The target is the 4-methyl-5(B-hydroxyethyl)-thiazole monophosphate biosynthesis protein from Halobacillus.

Target sequence: MPIGVVLYPGFSEYEITVALSVFKQAEQKVTYIGLDEERVTGESGLECVVNETVEKVSPGGYDCILLPGVDDFKHLVDHVTLINFIQKTSEEDVLIGAISSAPYFLAMSGVLNHQSYTTGLTKEQRVFLNVFNENTYMDETVVVSKSLITAKGSAFVEFGLRLGRTLGLDFDPSWYSQLEA

Starting minibinder sequence: MTEEELVERVEEKAREWLEEQGRWDPEFVMQVKPYEEDGDWYFAVRFSRDSDSLDALWLSFYLDPDDGDIRLR

All structures and effects here are computed, not measured by experiment.

## Variant 1: Y35R

What is the net effect on binding when the starting design receives Y35R?

Result: A predicted net loss. Neither design docks reliably, so contacts cannot explain why arginine fares worse than tyrosine on the binder's first strand. The starting design remains the running best.

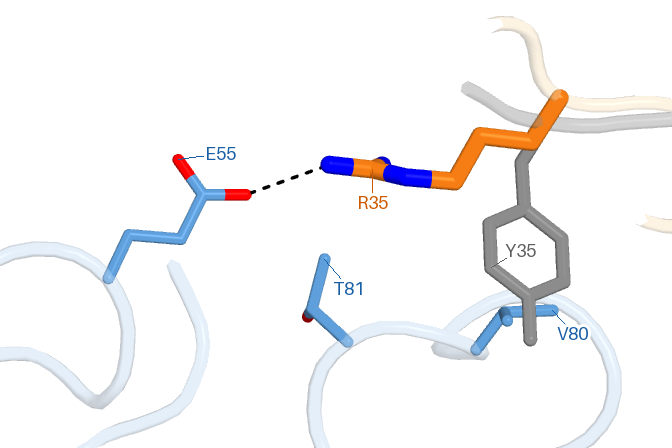
Y35R near target Glu55, Val80 and Thr81, with the old binder overlaid on the new pose (old side chain gray, new orange, target residues blue). These views use one predicted model apiece and draw its polar contacts as dashes; the discussion ignores those that don't recur across predictions.

## Variant 2: W58Y

W58Y: keep or toss, binding-wise?

Result: Keep; predicted binding improves. The binder now finds a defined position, with Tyr58 on its third strand resting against the target's helical Glu124, Gln125 and Phe128. A smaller ring with a polar tip probably suits this partly polar patch. This becomes the running best.

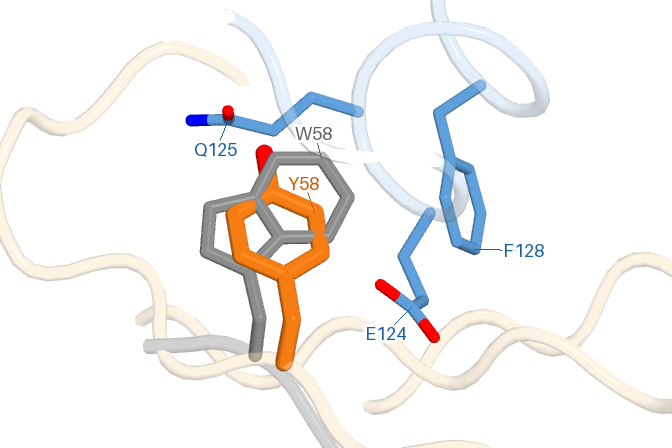
W58Y with target Glu124, Gln125 and Phe128.

## Variant 3: W17Y and L54T

Would the variant with W17Y and L54T be a stronger or weaker candidate for binding?

Result: Stronger, the prediction suggests, and both changes carry forward. Binder loop residue Leu54 only grazes target Asp71 and Asp72, whereas Thr54 hydrogen-bonds to Asp72 and lies against target Lys74. Position 17, in the binder's first helix, makes no consistent target contact either way. Threonine's hydroxyl plausibly suits the charged loop, but neither change is tested alone.

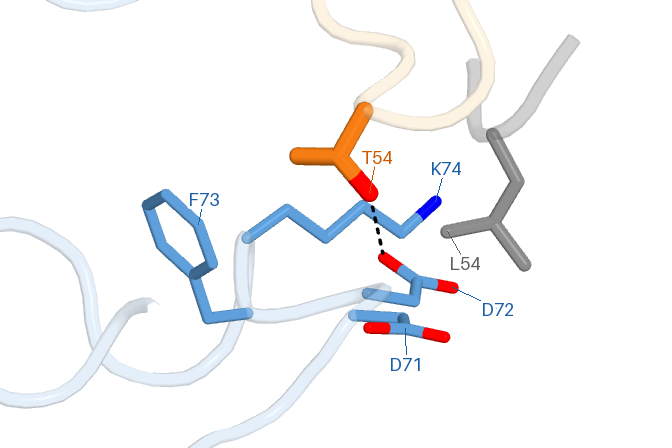
L54T with target Asp71, Asp72, Phe73 and Lys74.

## Variant 4: Y58Q

Does the Y58Q variant bind more tightly than the running best?

Result: No, far less tightly in the prediction. The binder's Tyr58 covers target Glu124, Gln125 and Phe128; with glutamine, docking becomes uncertain. Polarity without a ring appears insufficient, and Tyr58 stays.

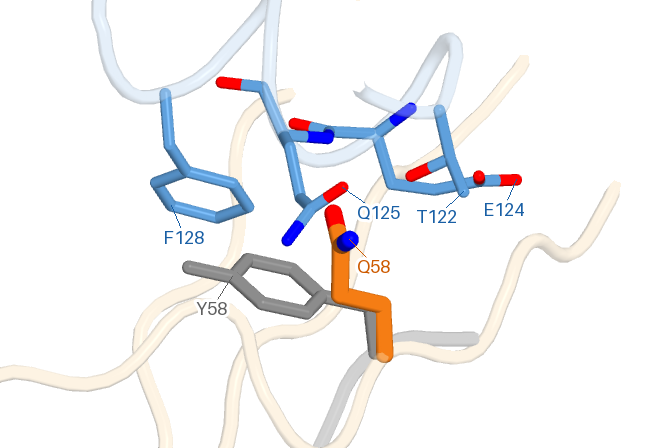
Y58Q overlaid on the earlier pose, with target Thr122, Glu124, Gln125 and Phe128.

## Variant 5: Y35E

What does Y35E do to target engagement?

Result: Predicted engagement is much weaker, so the change is dropped. Binder Tyr35 leans on target Lys123 and Val127, and the glutamate variant has no dependable placement. Although glutamate could pair with lysine, it probably cannot replace the ring's broad nonpolar face.

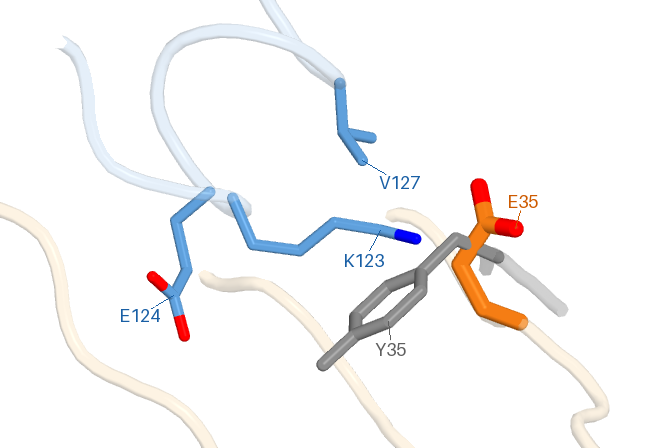
Y35E with target Lys123, Glu124 and Val127.

## Variant 6: Y58W

Does Y58W make this binder stickier to the target?

Result: No, it is predicted to be far less sticky. Restoring tryptophan unsettles the arrangement that holds binder Tyr58 against target Glu124, Gln125 and Phe128. Since glutamine also fares badly, the site seems to need both a ring and the right size. Tyr58 is retained.

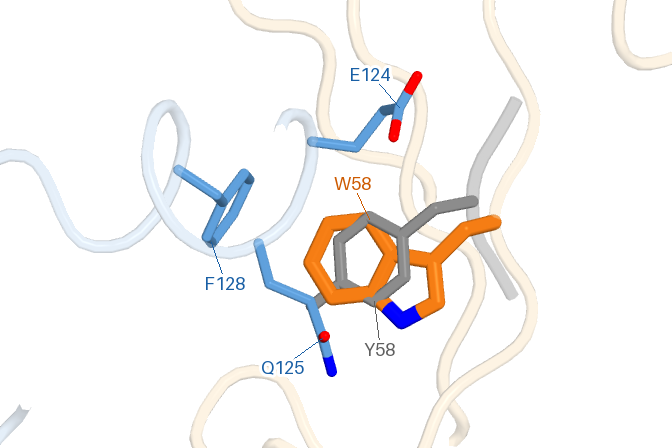
Y58W with target Glu124, Gln125 and Phe128.

## Variant 7: A44W

What is the net effect on binding of A44W?

Result: A large predicted loss, and the change is discarded. Ala44, on the binder's second strand, nestles against target Glu124, Val127 and Phe128. With tryptophan, no convincing complex emerges, probably because a space suited to a methyl group cannot hold a double ring.

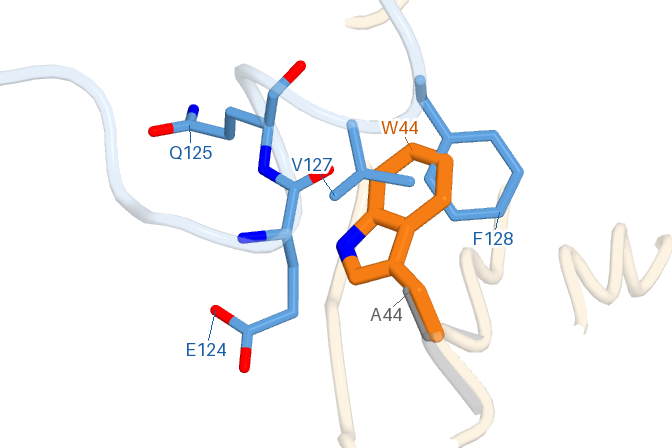
A44W overlaid on the earlier pose, with target Glu124, Gln125, Val127 and Phe128.

## Variant 8: L59F

L59F: keep or toss?

Result: Keep; computed binding improves, giving a new running best. On the binder's third strand, both leucine and phenylalanine merely brush target Glu124, so contacts do not explain the gain.

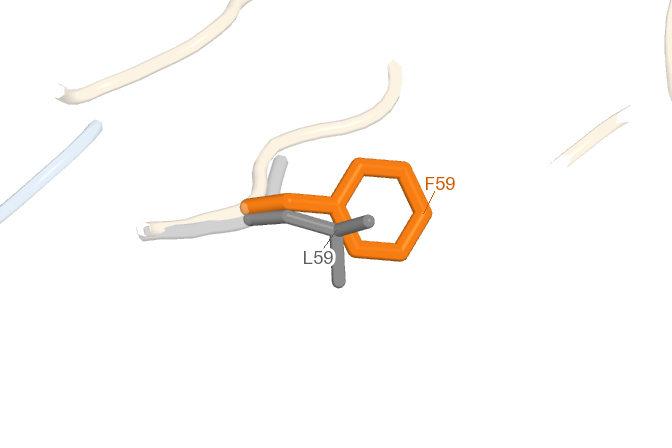
L59F, with no target residue close enough to be drawn.

## Variant 9: Y35P and A44V

Would Y35P together with A44V make a stronger or weaker candidate?

Result: Much weaker, by prediction, and neither is kept. Binder Tyr35 meets target Lys123 and Val127, while binder Ala44 meets Glu124 and Phe128; the variant loses this defined fit. Proline may disrupt the strand and valine may crowd the interface, but their effects cannot be separated.

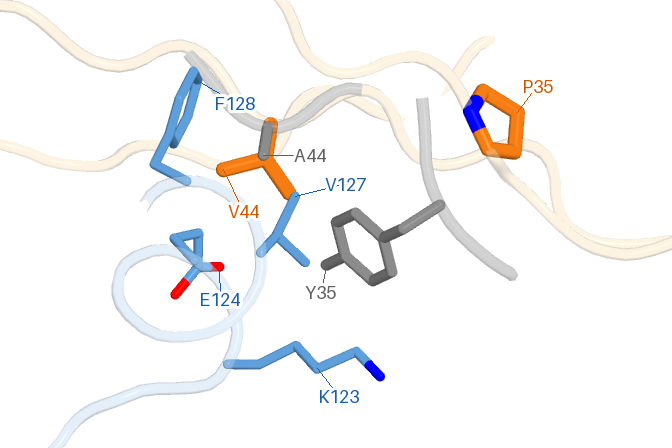
A44V and Y35P overlaid on the earlier pose, with target Lys123, Glu124, Val127 and Phe128.

## Variant 10: V45I

Does the V45I variant bind more tightly than the running best?

Result: No, about as tightly in the model. Either side chain on the binder's second strand only skims target Phe128, so the extra carbon seems to add little. Val45 stays.

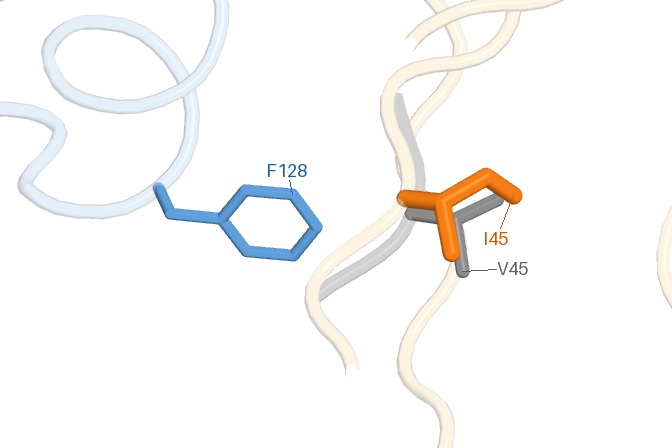
V45I with target Phe128.

## Variant 11: K33Y

How does K33Y affect target engagement?

Result: Engagement is expected to be far weaker. Lys33, on the binder's first strand, lies along target Val127 and Phe128 and hydrogen-bonds to the Val127 backbone. Tyrosine leaves the docking unresolved, perhaps because a rigid ring cannot mimic a flexible chain ending in an amine. Lys33 stays.

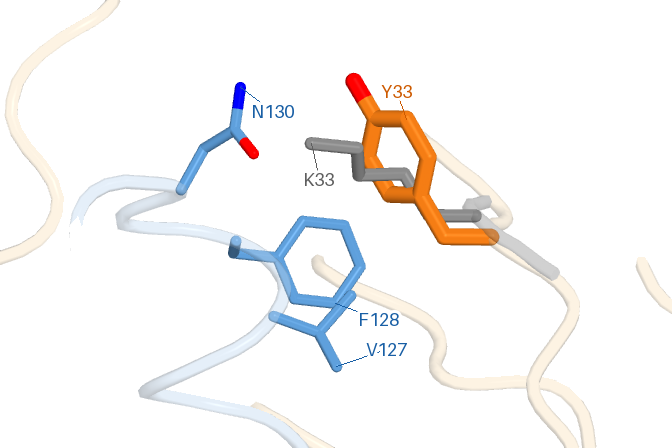
K33Y with target Val127, Phe128 and Asn130.

## Variant 12: R46G

Does R46G make the binder stickier?

Result: No, less sticky in the prediction, so it is set aside. Arg46, on the binder's second strand, presses against target Phe128, which glycine hardly reaches. The long side chain probably helps cover that ring.

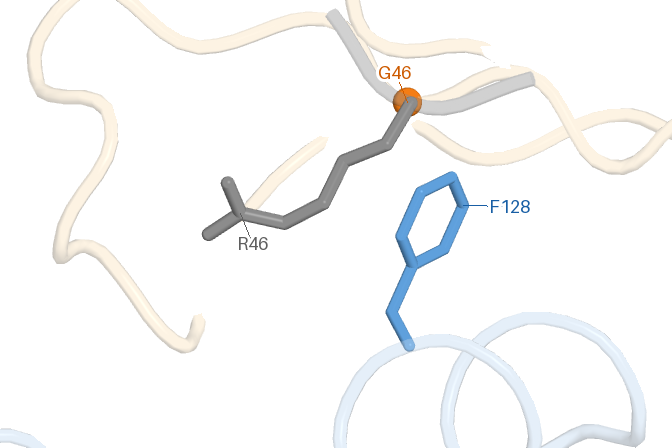
R46G with target Phe128.

## Variant 13: T54N

What is the net effect on binding of T54N?

Result: Essentially no predicted effect. In the running best, binder Thr54 hydrogen-bonds to target Asp72 and the Phe73 backbone, and rests on Phe73. Asparagine gives up Phe73 but keeps a hydrogen bond to Asp72 and sits against it. Either small polar residue seems adequate, and Thr54 remains.

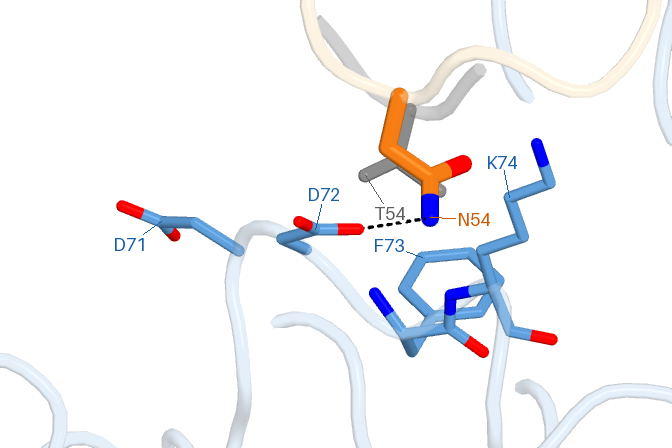
T54N with target Asp71, Asp72, Phe73 and Lys74.

## Variant 14: K33P and R46I

K33P with R46I: keep or toss?

Result: Toss; predicted binding worsens sharply. Binder Lys33 and Arg46 both touch target Phe128, and Lys33 also holds the target's Val127 backbone. The variant cannot be placed reliably. Proline lacks lysine's amine and isoleucine lacks arginine's reach, so either or both could be responsible.

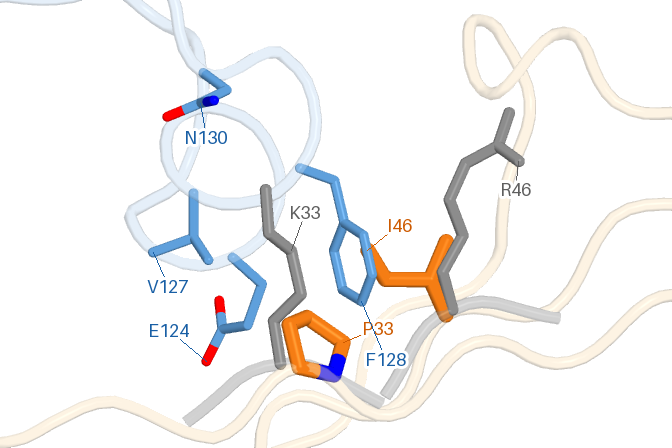
K33P and R46I overlaid on the earlier pose, with target Glu124, Val127, Phe128 and Asn130.

## Variant 15: K33W

Would K33W give a stronger or weaker candidate?

Result: A far weaker one, the computation suggests, and it is dropped. The binding mode that sets binder Lys33 against target Val127 and Phe128 no longer holds. As with tyrosine, aromatic bulk seems a poor substitute for a slender chain that reaches the target backbone.

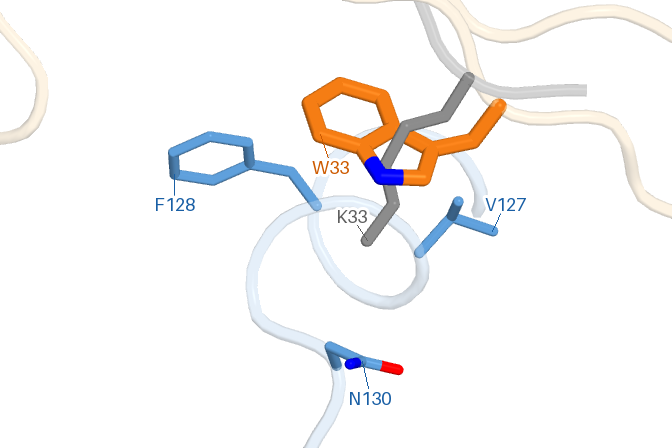
K33W with target Val127, Phe128 and Asn130.

## Variant 16: Q31V

Does the Q31V variant bind more tightly than the running best?

Result: No, modelled binding is much looser. Gln31, on the binder's first strand, lies against target Phe128; with valine, the binder's position becomes doubtful. Though more hydrophobic, valine may be too short to reach the ring. Gln31 stays.

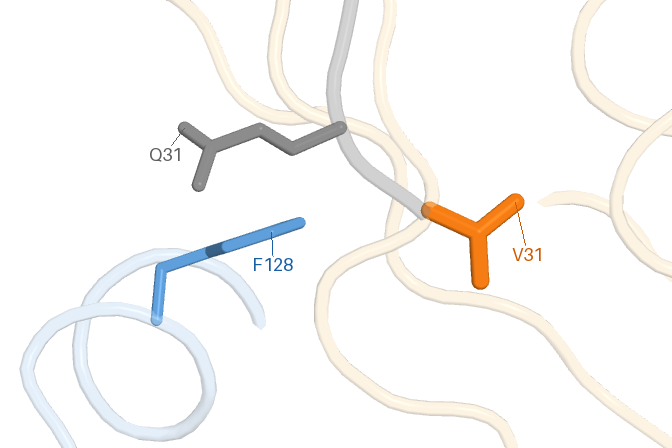
Q31V overlaid on the earlier pose, with target Phe128.

## Variant 17: R46K

What does R46K mean for target engagement?

Result: Stronger predicted engagement, and a new running best. Lysine keeps arginine's contact with target Phe128, and elsewhere binder Asp50 gains a salt bridge to target Lys74. The slimmer tip may let the binder settle slightly differently while preserving the coverage that glycine loses.

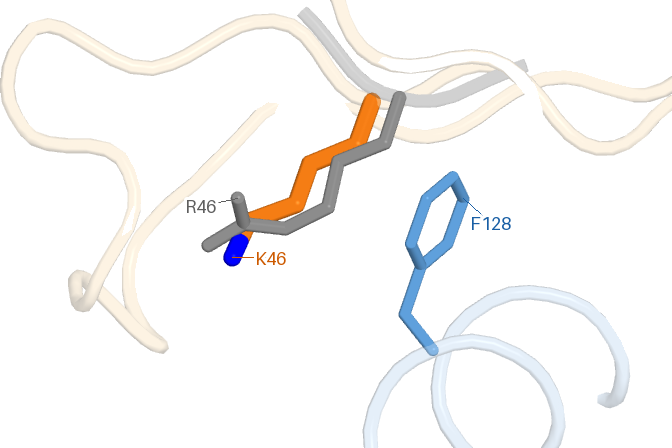
R46K with target Phe128.

## Variant 18: D55K

Does D55K make the binder stickier?

Result: Yes, stickier in the prediction, and it is kept. Binder loop residue Asp55 sits against the like-charged target Asp72. Lys55 instead contacts both Asp71 and Asp72, forming a salt bridge with Asp71, so attraction probably replaces repulsion. Nearby, binder Asp52 now meets target Lys74 and binder Ser53 hydrogen-bonds to Asp72, while Thr54 loses a hydrogen bond to the target's Lys74 backbone.

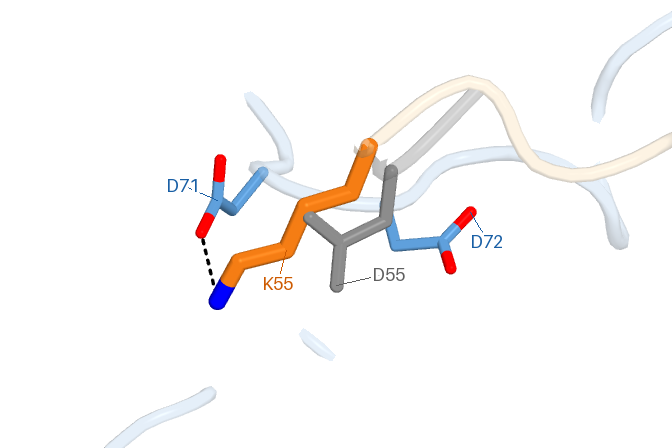
D55K with target Asp71 and Asp72.

## What the predictions favor

Variant 18 is the best overall, carrying W17Y, R46K, L54T, D55K, W58Y and L59F. Its interface is confidently modelled, and its predicted binding far exceeds that of the starting design.

Final sequence: MTEEELVERVEEKAREYLEEQGRWDPEFVMQVKPYEEDGDWYFAVKFSRDSDSTKALYFSFYLDPDDGDIRLR

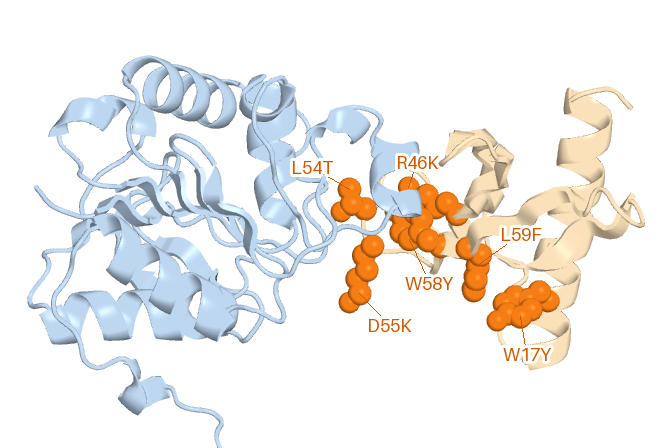
The final complex, with the target pale blue, the binder pale orange and side chains that differ from the start as orange spheres.

The predictions favor a binder sheet fitted closely to the target helix around Glu124, Val127 and Phe128. On the binder, that means tyrosines at 35 and 58, a small alanine at 44, and long, slender side chains at 31, 33 and 46 around the target's Phe128. The binder's Lys33 also hydrogen-bonds to the target's Val127 backbone, and its Ser60 to Glu124.

The target loop from Asp71 to Lys74 favors polar, complementary partners: binder Lys55 for Asp71, binder Ser53 and a threonine or asparagine at 54 for Asp72, and binder Asp50 for Lys74.

The predictions argue against rings at binder position 33, bulk at 44, valine at 31, glycine at 46, charged replacements for Tyr35, tryptophan or glutamine at 58, and an acid at 55 facing the target's aspartates.